The target is the bacterial large ribosomal subunit protein uL22.

Target sequence: MAARAIARFVRLGPRKVGRVLDLIRGKGILEAYQILKFTRRRATKAVENVLKSAVANTRTPGDEPNLYIAETYVGGGPVLKRMRPRAMGRAAIYKRKTCHIYIVVESRKVSARR

Starting nanobody binder, numbered sequentially along its chain: EVQLVESGGGLVQPGGSLRLSCAASGFTFSIHSMSWVRQAPGKGLEWIGRIHRSGVTIYNPSLESLVTISRDNSKNTLYLQMNSLRAEDTATYYCARGALNNKGYSPLGGLDVWGQGTTVTVSS

Predicted starting complex, target first:
């Protein structure tokens, strides 16, 4: 059984999300939850939410010990322009990156490598 | 010899549909994730989507409503269905094999074998 989840237009840069994804790629989901629990990054929450959605999409409650993260990706999204007030009545425009987060989880039915 | 050969490209009118095929040989197709990527004239590569060995798909959100990726492991064939085609969909379309040991997070990363491409032209 395999399932996926996608978070679109996340207001985080793809590089920051990618570094969190690297920590969990290929791990069992229970190990991945532990890694994310102790990773104190804003991107961590977004990744955790997508992982939980992917696990829920398997529709196999209780199978968590057999699930692992088969694939993860982050793609660049639109760059948002933001305006911030500055001193002396001026405003500045800055750019904010967005991304899309993809996670595929799969059941470990049989390990051919043993 | 590992090969991917795309087919099904050609001229199509705006609003039309087209199905591309990618025939795989020389490797165990059923254990690889597979991707479709396109390149419009004068542009960089654009990832279309990926299909996991289980059949689960992920898509570039900008294309998700227009495309469907499928695979037939018994025929070693990957498919791309495109609908409601527009002039901006004119491109060379490539299929690519996902490496088994991919460590990157980019949707274009970890594609270790590429086909030669098939050209789709959308023009009235």
């Amino acid at each position: 059984m395999a399932a996926r989840a996608i978070a679109r237009f996340v207001r985080l840069g793809p590089r920051k999300v990618g570094r969190v994804l690297d920590l969990i790629r290929g791990k069992g989901i229970l190990e991945a939850y532990q890694i994310l629990k102790f990773t104190r990054r804003r991107a961590t929450k977004a990744v955790e939410n997508v992982l939980k959605s992917a696990v829920a999409n398997t529709r196999t409650p209780g199978d968590e010990p057999n699930l692992y993260i088969a694939e993860t990706y982050v793609g660049g999204g639109p760059v948002l322009k933001r305006m911030r007030p500055r001193a002396m009545g001026r405003a500045a425009i800055y750019k904010r990156k967005t991304c899309h987060i993809y996670i595929v989880v799969e059941s470990r039915k049989v390990s051919a490598r043993r | 010899e590992v090969q991917l050969v795309e087919s099904g490209g050609g001229l199509v009118q705006p609003g039309g549909s087209l199905r591309l095929s990618c025939a795989a040989s020389g490797f165990t197709f059923s254990i690889h994730s597979m991707s479709w990527v396109r390149q419009a004239p004068g542009k960089g590569l654009e990832w279309i989507g990926r299909i996991h060995r289980s059949g689960v798909t992920i898509y570039n959100p900008s294309l998700e409503s227009l495309v469907t990726i499928s695979r037939d492991n018994s025929k070693n064939t990957l498919y791309l269905q495109m609908n409601s085609l527009r002039a901006e969909d004119t491109a060379t379309y490539y299929c690519a094999r996902g490496a088994l040991n991919n460590k990157g997070y980019s949707p274009l990363g970890g594609l270790d074998v590429w086909g030669q491409g098939t050209t789709v032209t959308v023009s009235s």

All structures and outcomes here are computed predictions rather than measurements, so real binding may differ.

Problem: Is Ser33Ala, in the binder's CDR1, likely to be harmful to binding?

Solution: Yes, it is predicted to be harmful. Ser33 hydrogen-bonds to target Glu71, and alanine lacks the hydroxyl needed for that bond. This may explain the decline, although the variant cannot be placed reliably on the target. The starting design remains the current lead.

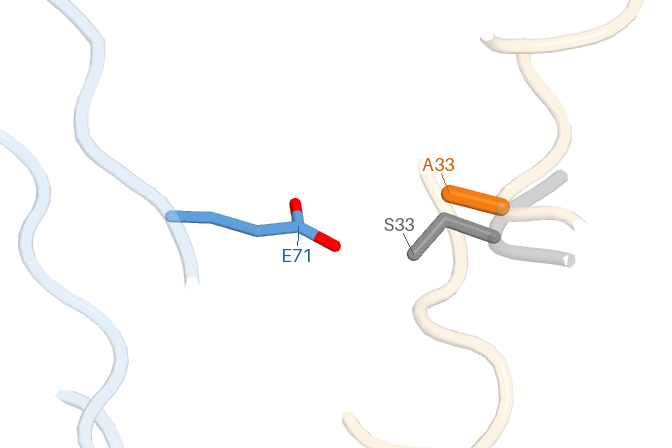
Ser33Ala beside target Glu71, with the old side chain in gray, the new one in orange and the target residue in blue. These views use one predicted model apiece and draw its polar contacts as dashes; the description keeps to bonds found in a majority of the models.

Problem: Does Pro107Val, in CDR3, weaken predicted binding?

Solution: No, it greatly strengthens predicted binding. Proline rests against target Val74 and Gly75. Valine keeps the Gly75 contact, reaches target Tyr102 and forms a backbone-to-backbone hydrogen bond with Val74, plausibly because it has the amide hydrogen that proline lacks.

Elsewhere, binder His52 gains a hydrogen bond to target Glu106, binder Ile58 shifts from target Arg4 to Val104, and packing by binder Asn102 replaces the bond from binder Lys103 to target Arg25. This variant becomes the current lead.

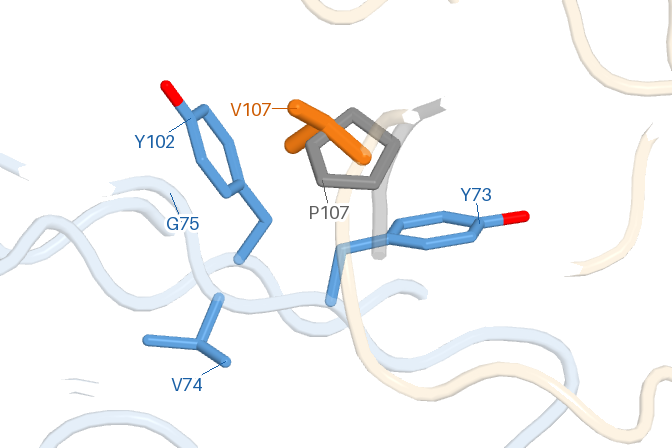
Pro107Val with target Tyr73, Val74, Gly75 and Tyr102.

Problem: Is Arg53Ser/Ser54Asp, in CDR2, predicted to be a gain-of-affinity pair of replacements?

Solution: No, predicted affinity falls sharply, and the pair is dropped. Arg53 hydrogen-bonds to target Tyr68 and forms a salt bridge with target Glu106, while Ser54 only grazes target Ala2. The variant has no dependable bound structure. Removing a positive charge and adding a negative one near a glutamate is probably unfavorable, but this step cannot separate the two effects.

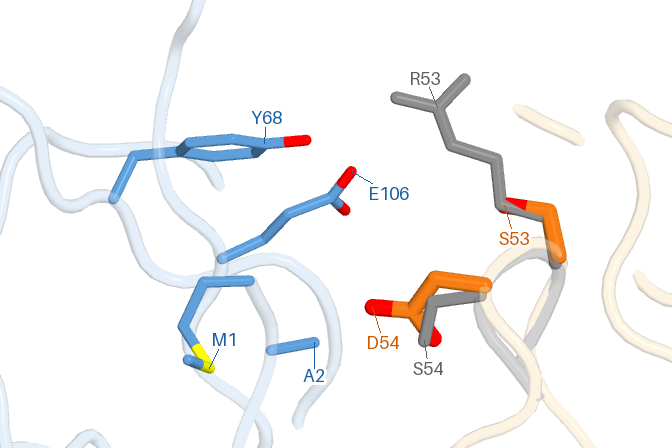
Arg53Ser/Ser54Asp overlaid on the earlier design's pose, with target Met1, Ala2, Tyr68 and Glu106.

Problem: I'm deciding whether to order the CDR3 variant Gly104Thr. Is it expected to bind better or worse than the current lead?

Solution: Better; predicted binding improves, and the replacement is carried forward. Both glycine and threonine make a backbone hydrogen bond to target Arg25, so the local contact does not explain the gain.

The benefit may lie in wider adjustments. Backbone hydrogen bonds appear from binder Tyr59 to target Tyr102 and from binder Lys103 to Arg25, and binder Ile58 returns from target Val104 to Arg4. The contacts that binder His52 and Asn102 acquired with Pro107Val disappear.

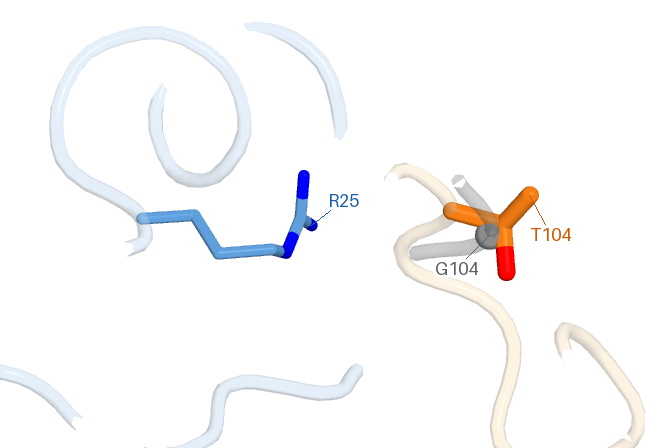
Gly104Thr next to target Arg25.

Problem: Is the CDR1 variant Ser33Asp predicted to bind less well than the current lead?

Solution: Yes, much weaker binding is predicted, so serine stays. The hydroxyl that bonds to target Glu71 gives way to a carboxylate, which would be expected to repel the glutamate. That reasoning is an inference, since the model finds no convincing placement for the variant.

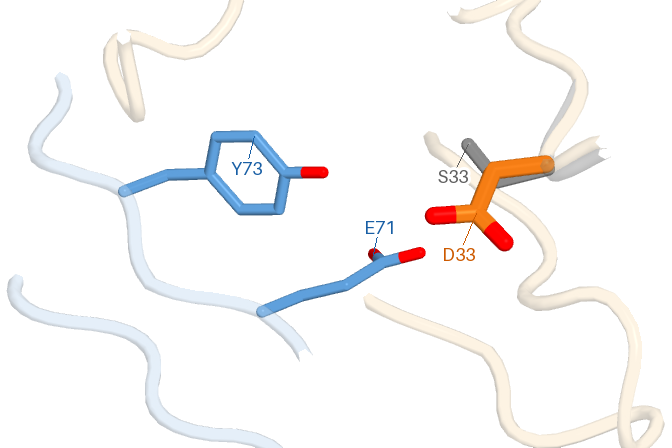
Ser33Asp superimposed on the earlier design's pose, near target Glu71 and Tyr73.

Problem: Is Arg53Asn, in CDR2, likely to be harmful to binding?

Solution: Yes, it is predicted to be very harmful, and it is not kept. Asparagine only brushes target Glu106, losing both arginine's salt bridge to that residue and its hydrogen bond to target Tyr68. Polarity alone seems insufficient here, as the new side chain has neither the reach nor the charge of the old.

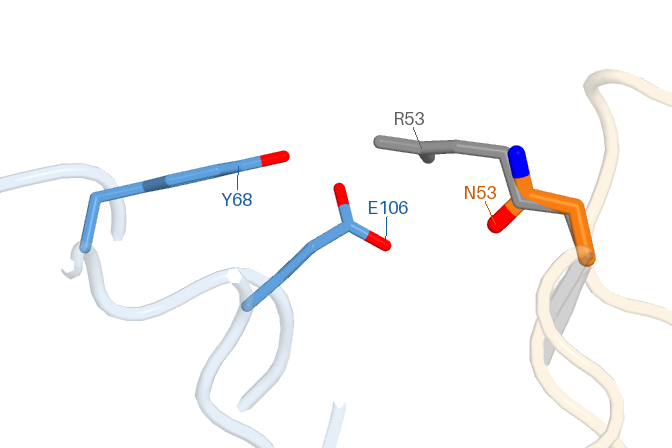
Arg53Asn with target Tyr68 and Glu106.

Problem: Does Ser106Tyr, in CDR3, weaken modelled binding?

Solution: Yes, it is predicted to, and the current lead stands. Serine has only glancing contact with target Tyr73 and Val74, whereas tyrosine packs against Val74. The contacts do not account for the decline, which shows that extra packing need not make a better design.

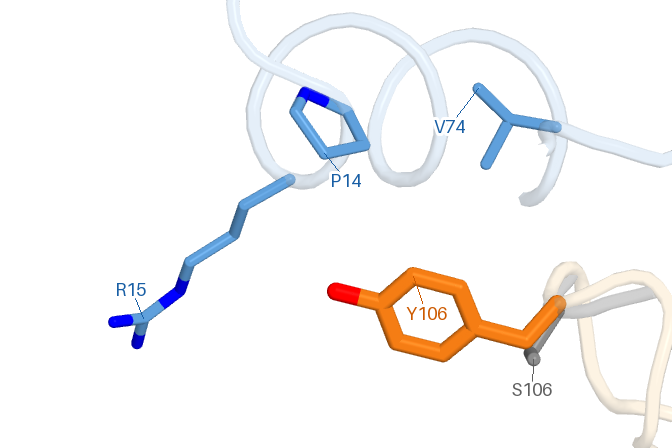
Ser106Tyr with target Pro14, Arg15 and Val74.

Problem: Is Arg53Ile, in CDR2, expected to be a gain-of-affinity replacement?

Solution: No, it reduces computed affinity, so arginine is retained. Nonpolar isoleucine cannot reproduce the bonds to target Tyr68 and Glu106, and it makes no consistent contact of its own. Nearby, binder His52 takes over from Ser33 in hydrogen-bonding to target Glu71. As with asparagine, the loss of arginine's interactions is the likely cost, although the penalty is smaller here.

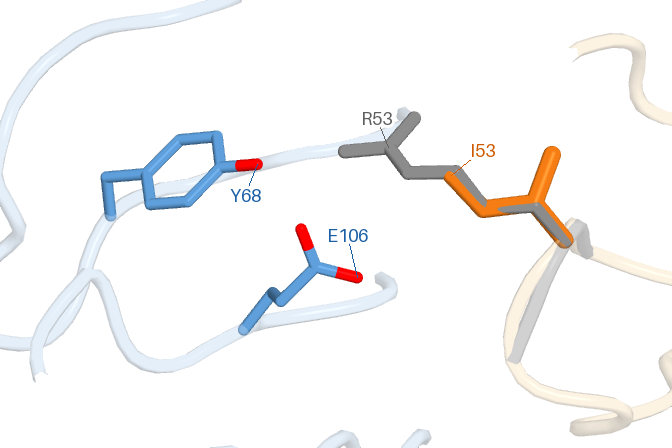
Arg53Ile with target Tyr68 and Glu106.

Problem: I'm considering an order for the CDR2 variant Val56Asp. Is it expected to bind better or worse than the current lead?

Solution: Worse; predicted binding drops steeply, and valine stays. Val56 lies against target Ala2 and Arg4, while the variant's position on the target is uncertain. A nearby arginine might seem to invite an acid, but the site probably rewards nonpolar packing, and partly burying a carboxylate means stripping away its water.

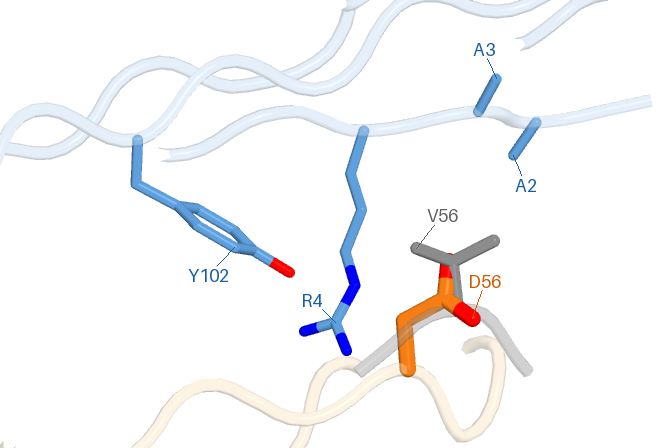
Val56Asp among target Ala2, Ala3, Arg4 and Tyr102.

Problem: Would Tyr59Val/Thr104Ser, which alters CDR2 and CDR3, be expected to bind less well than the current lead?

Solution: No; better binding is predicted, and both replacements are carried forward. The backbone hydrogen bonds from Tyr59 to target Tyr102 and from Thr104 to target Arg25 are lost. Val59 merely skims target Ile6 and Tyr102, as Ser104 does target Arg25, Thr72 and Tyr73. Binder Ser33 also loses its bond to target Glu71.

In exchange, binder Ile58, Pro61 and Tyr105 gain packing against target Ile6, Tyr102 and Leu21, respectively. The smaller side chains may let their neighbors settle closer, but neither replacement can be credited alone.

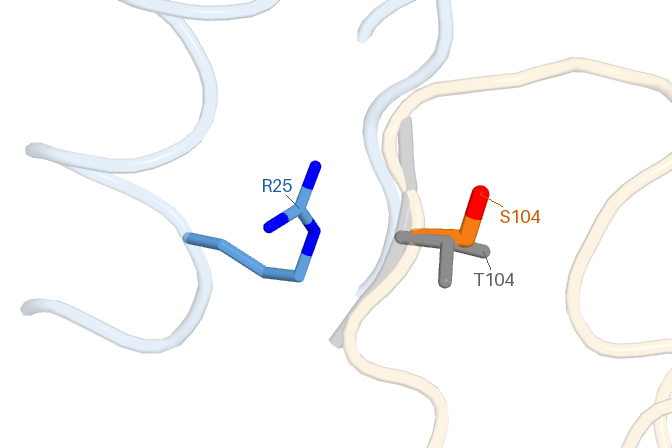
Thr104Ser next to target Arg25.

Problem: Is Ser106Val, in CDR3, likely to be harmful to binding?

Solution: Yes, it is expected to be harmful, and serine is kept. Either side chain makes only faint contact with target Tyr73 and Val74, but the flanking binder residues change: Tyr105 leaves target Leu21, and Val107 loses its backbone bond to Val74. Binder Ser33 regains its bond to target Glu71. Together with the tyrosine result, this suggests that the loop accommodates a larger residue here poorly.

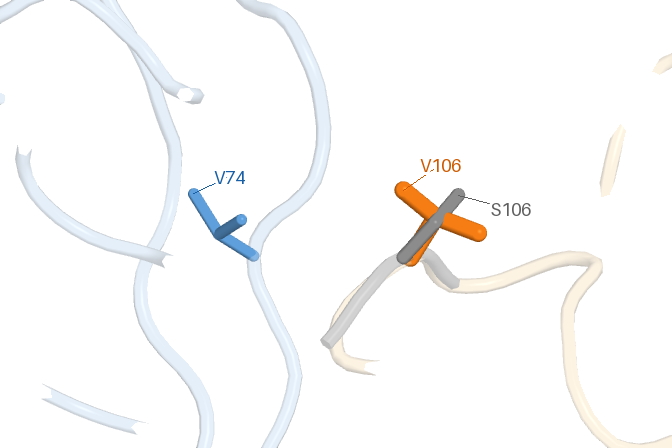
Ser106Val beside target Val74.

Problem: Does Arg50Trp, in CDR2, weaken computed binding?

Solution: Yes, predicted binding is far weaker, and the current lead is unchanged. Arg50 both lies against target Tyr73 and hydrogen-bonds to it. With tryptophan, no trustworthy complex emerges. Its broad, rigid ring probably cannot match the combined packing and bonding geometry of flexible arginine.

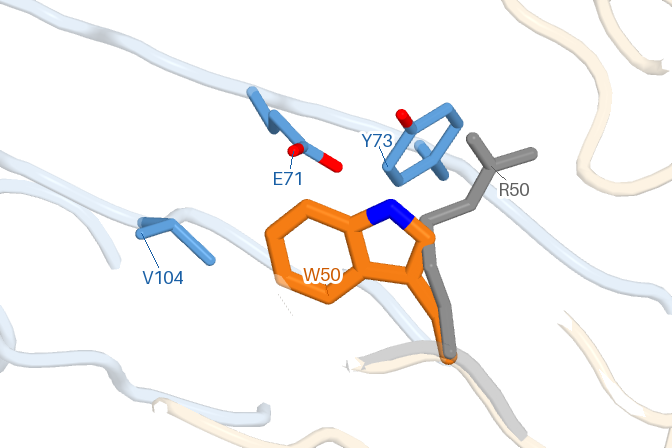
Arg50Trp overlaid on the earlier design's pose, with target Glu71, Tyr73 and Val104.

Problem: Does the CDR3 pair Tyr105Leu/Val107Trp bring a predicted gain of affinity?

Solution: No, it greatly reduces modelled affinity and is set aside. Tyr105 packs against target Gly18, Leu21 and Val74, Val107 contacts target Gly75 and Tyr102, and both make backbone-to-backbone hydrogen bonds with Val74. Leucine may fill tyrosine's space poorly, or tryptophan may crowd the target strand. With two changes and no reliable bound arrangement, the cause remains open.

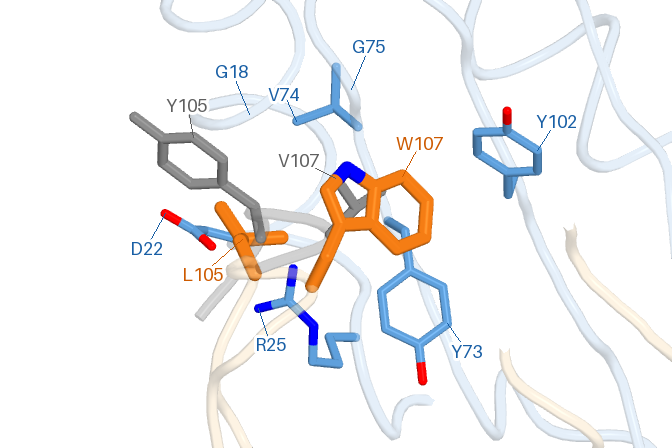
Tyr105Leu/Val107Trp with target Gly18, Asp22, Arg25, Tyr73, Val74, Gly75 and Tyr102.

Problem: I'm deciding whether to order Val107Phe, in CDR3. Is it predicted to bind better or worse than the current lead?

Solution: Much worse; predicted binding drops, so valine stays. Phenylalanine spreads across target Tyr73, Val74, Gly75 and Tyr102 but gives up the backbone bond to Val74. Binder Trp47 also parts from Tyr102, and binder Ile58 from target Arg4 and Ile6, although binder Ser33 again bonds to target Glu71. The ring seems to gain local contact at the expense of the overall fit.

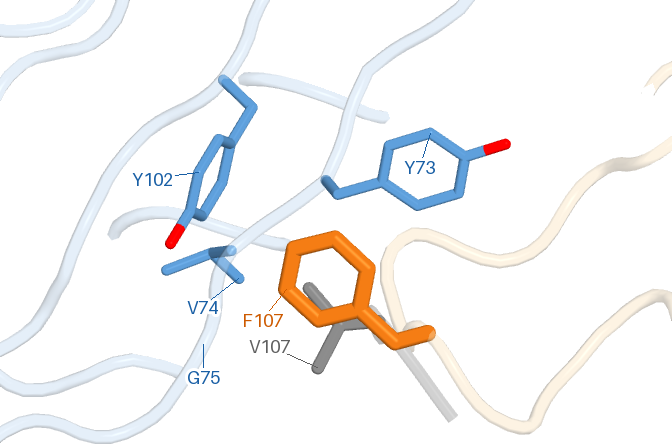
Val107Phe with target Tyr73, Val74, Gly75 and Tyr102.

Problem: Is Val107Met, at the same CDR3 position, expected to bind less well than the current lead?

Solution: Yes, far weaker binding is predicted, and the replacement is not adopted. Methionine touches target Tyr73 and Tyr102 but lacks valine's backbone bond to target Val74 and its contact with Gly75. Binder Ile58 loses target Arg4 and Ile6, and binder Pro61 loses Tyr102, while the bond from binder Ser33 to target Glu71 returns. Though flexible, this side chain appears too long for close backbone pairing.

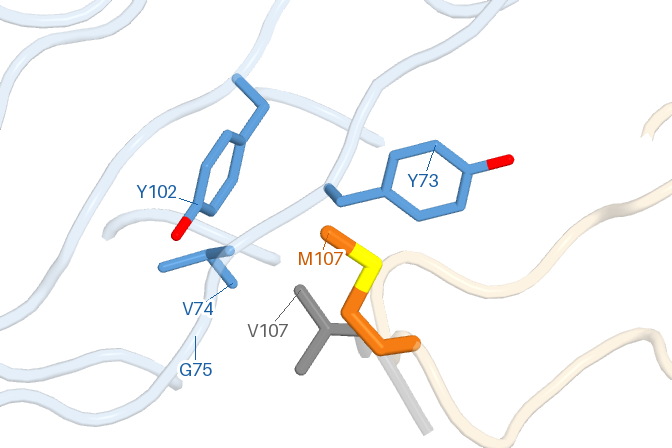
Val107Met with target Tyr73, Val74, Gly75 and Tyr102.

Problem: Is Arg50Gly/His52Lys, in CDR2, likely to be harmful to binding?

Solution: Yes, it is predicted to be severely harmful, and the pair is discarded. Glycine removes the side chain that packs and hydrogen-bonds with target Tyr73, and lysine replaces a ring resting on target Glu71 and Val104. Lysine could in principle pair with the glutamate, but the variant has no well-defined bound position, and the two effects cannot be disentangled.

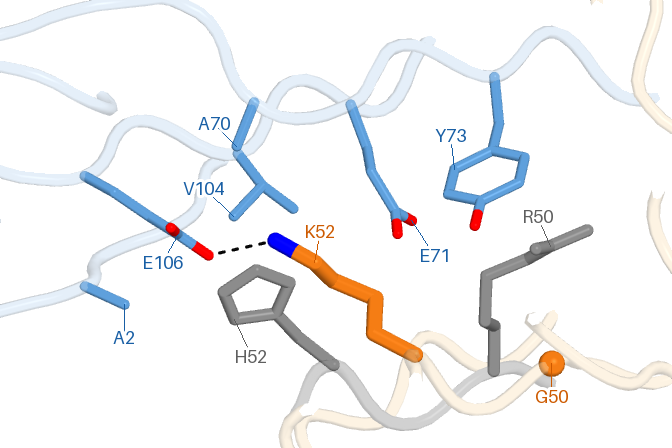
Arg50Gly/His52Lys with target Ala2, Ala70, Glu71, Tyr73, Val104 and Glu106.

The best design overall carries Tyr59Val/Gly104Ser/Pro107Val relative to the start. It is predicted to bind far better than the starting nanobody, and its interface is modelled with confidence.

Final sequence: EVQLVESGGGLVQPGGSLRLSCAASGFTFSIHSMSWVRQAPGKGLEWIGRIHRSGVTIVNPSLESLVTISRDNSKNTLYLQMNSLRAEDTATYYCARGALNNKSYSVLGGLDVWGQGTTVTVSS

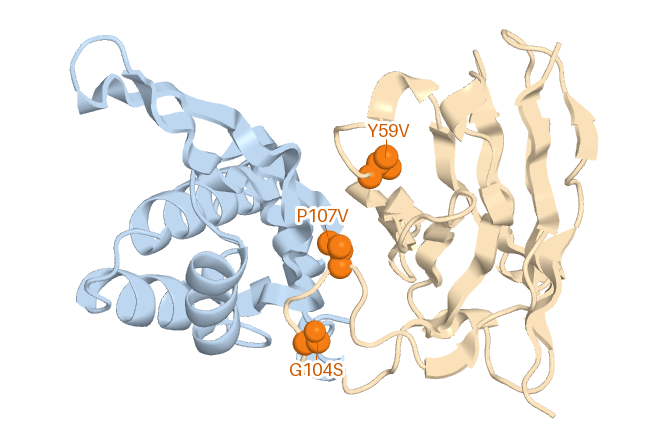
The whole final complex, with the target in pale blue, the binder in pale orange and side chains that differ from the start as orange spheres.

Against this target, the predictions favor a CDR3 that pairs its backbone with target Val74 through binder positions 105 and 107. Tyrosine at 105 also reaches the target helix at Gly18 and Leu21. Position 107 does best with compact valine, and far worse with proline, phenylalanine or methionine. Serine is preferred to tyrosine or valine at binder position 106, and binder Val59 and Ser104 are favored as a pair.

In CDR2, the predictions favor long, positive Arg53 facing target Tyr68 and Glu106, Arg50 against target Tyr73, and nonpolar Val56 beside target Ala2 and Arg4. Binder His52, Thr57 and Ile58 add contacts across the target's strands. In the framework, Trp47 and Pro61 meet target Tyr102, and Glu64 forms a salt bridge with target Arg8, though none of these supporting residues is tested alone. The changes to avoid are aspartate at binder position 33 or 56, removal of the Ser33 hydroxyl, loss of either CDR2 arginine, and added bulk where CDR3 meets the target strand.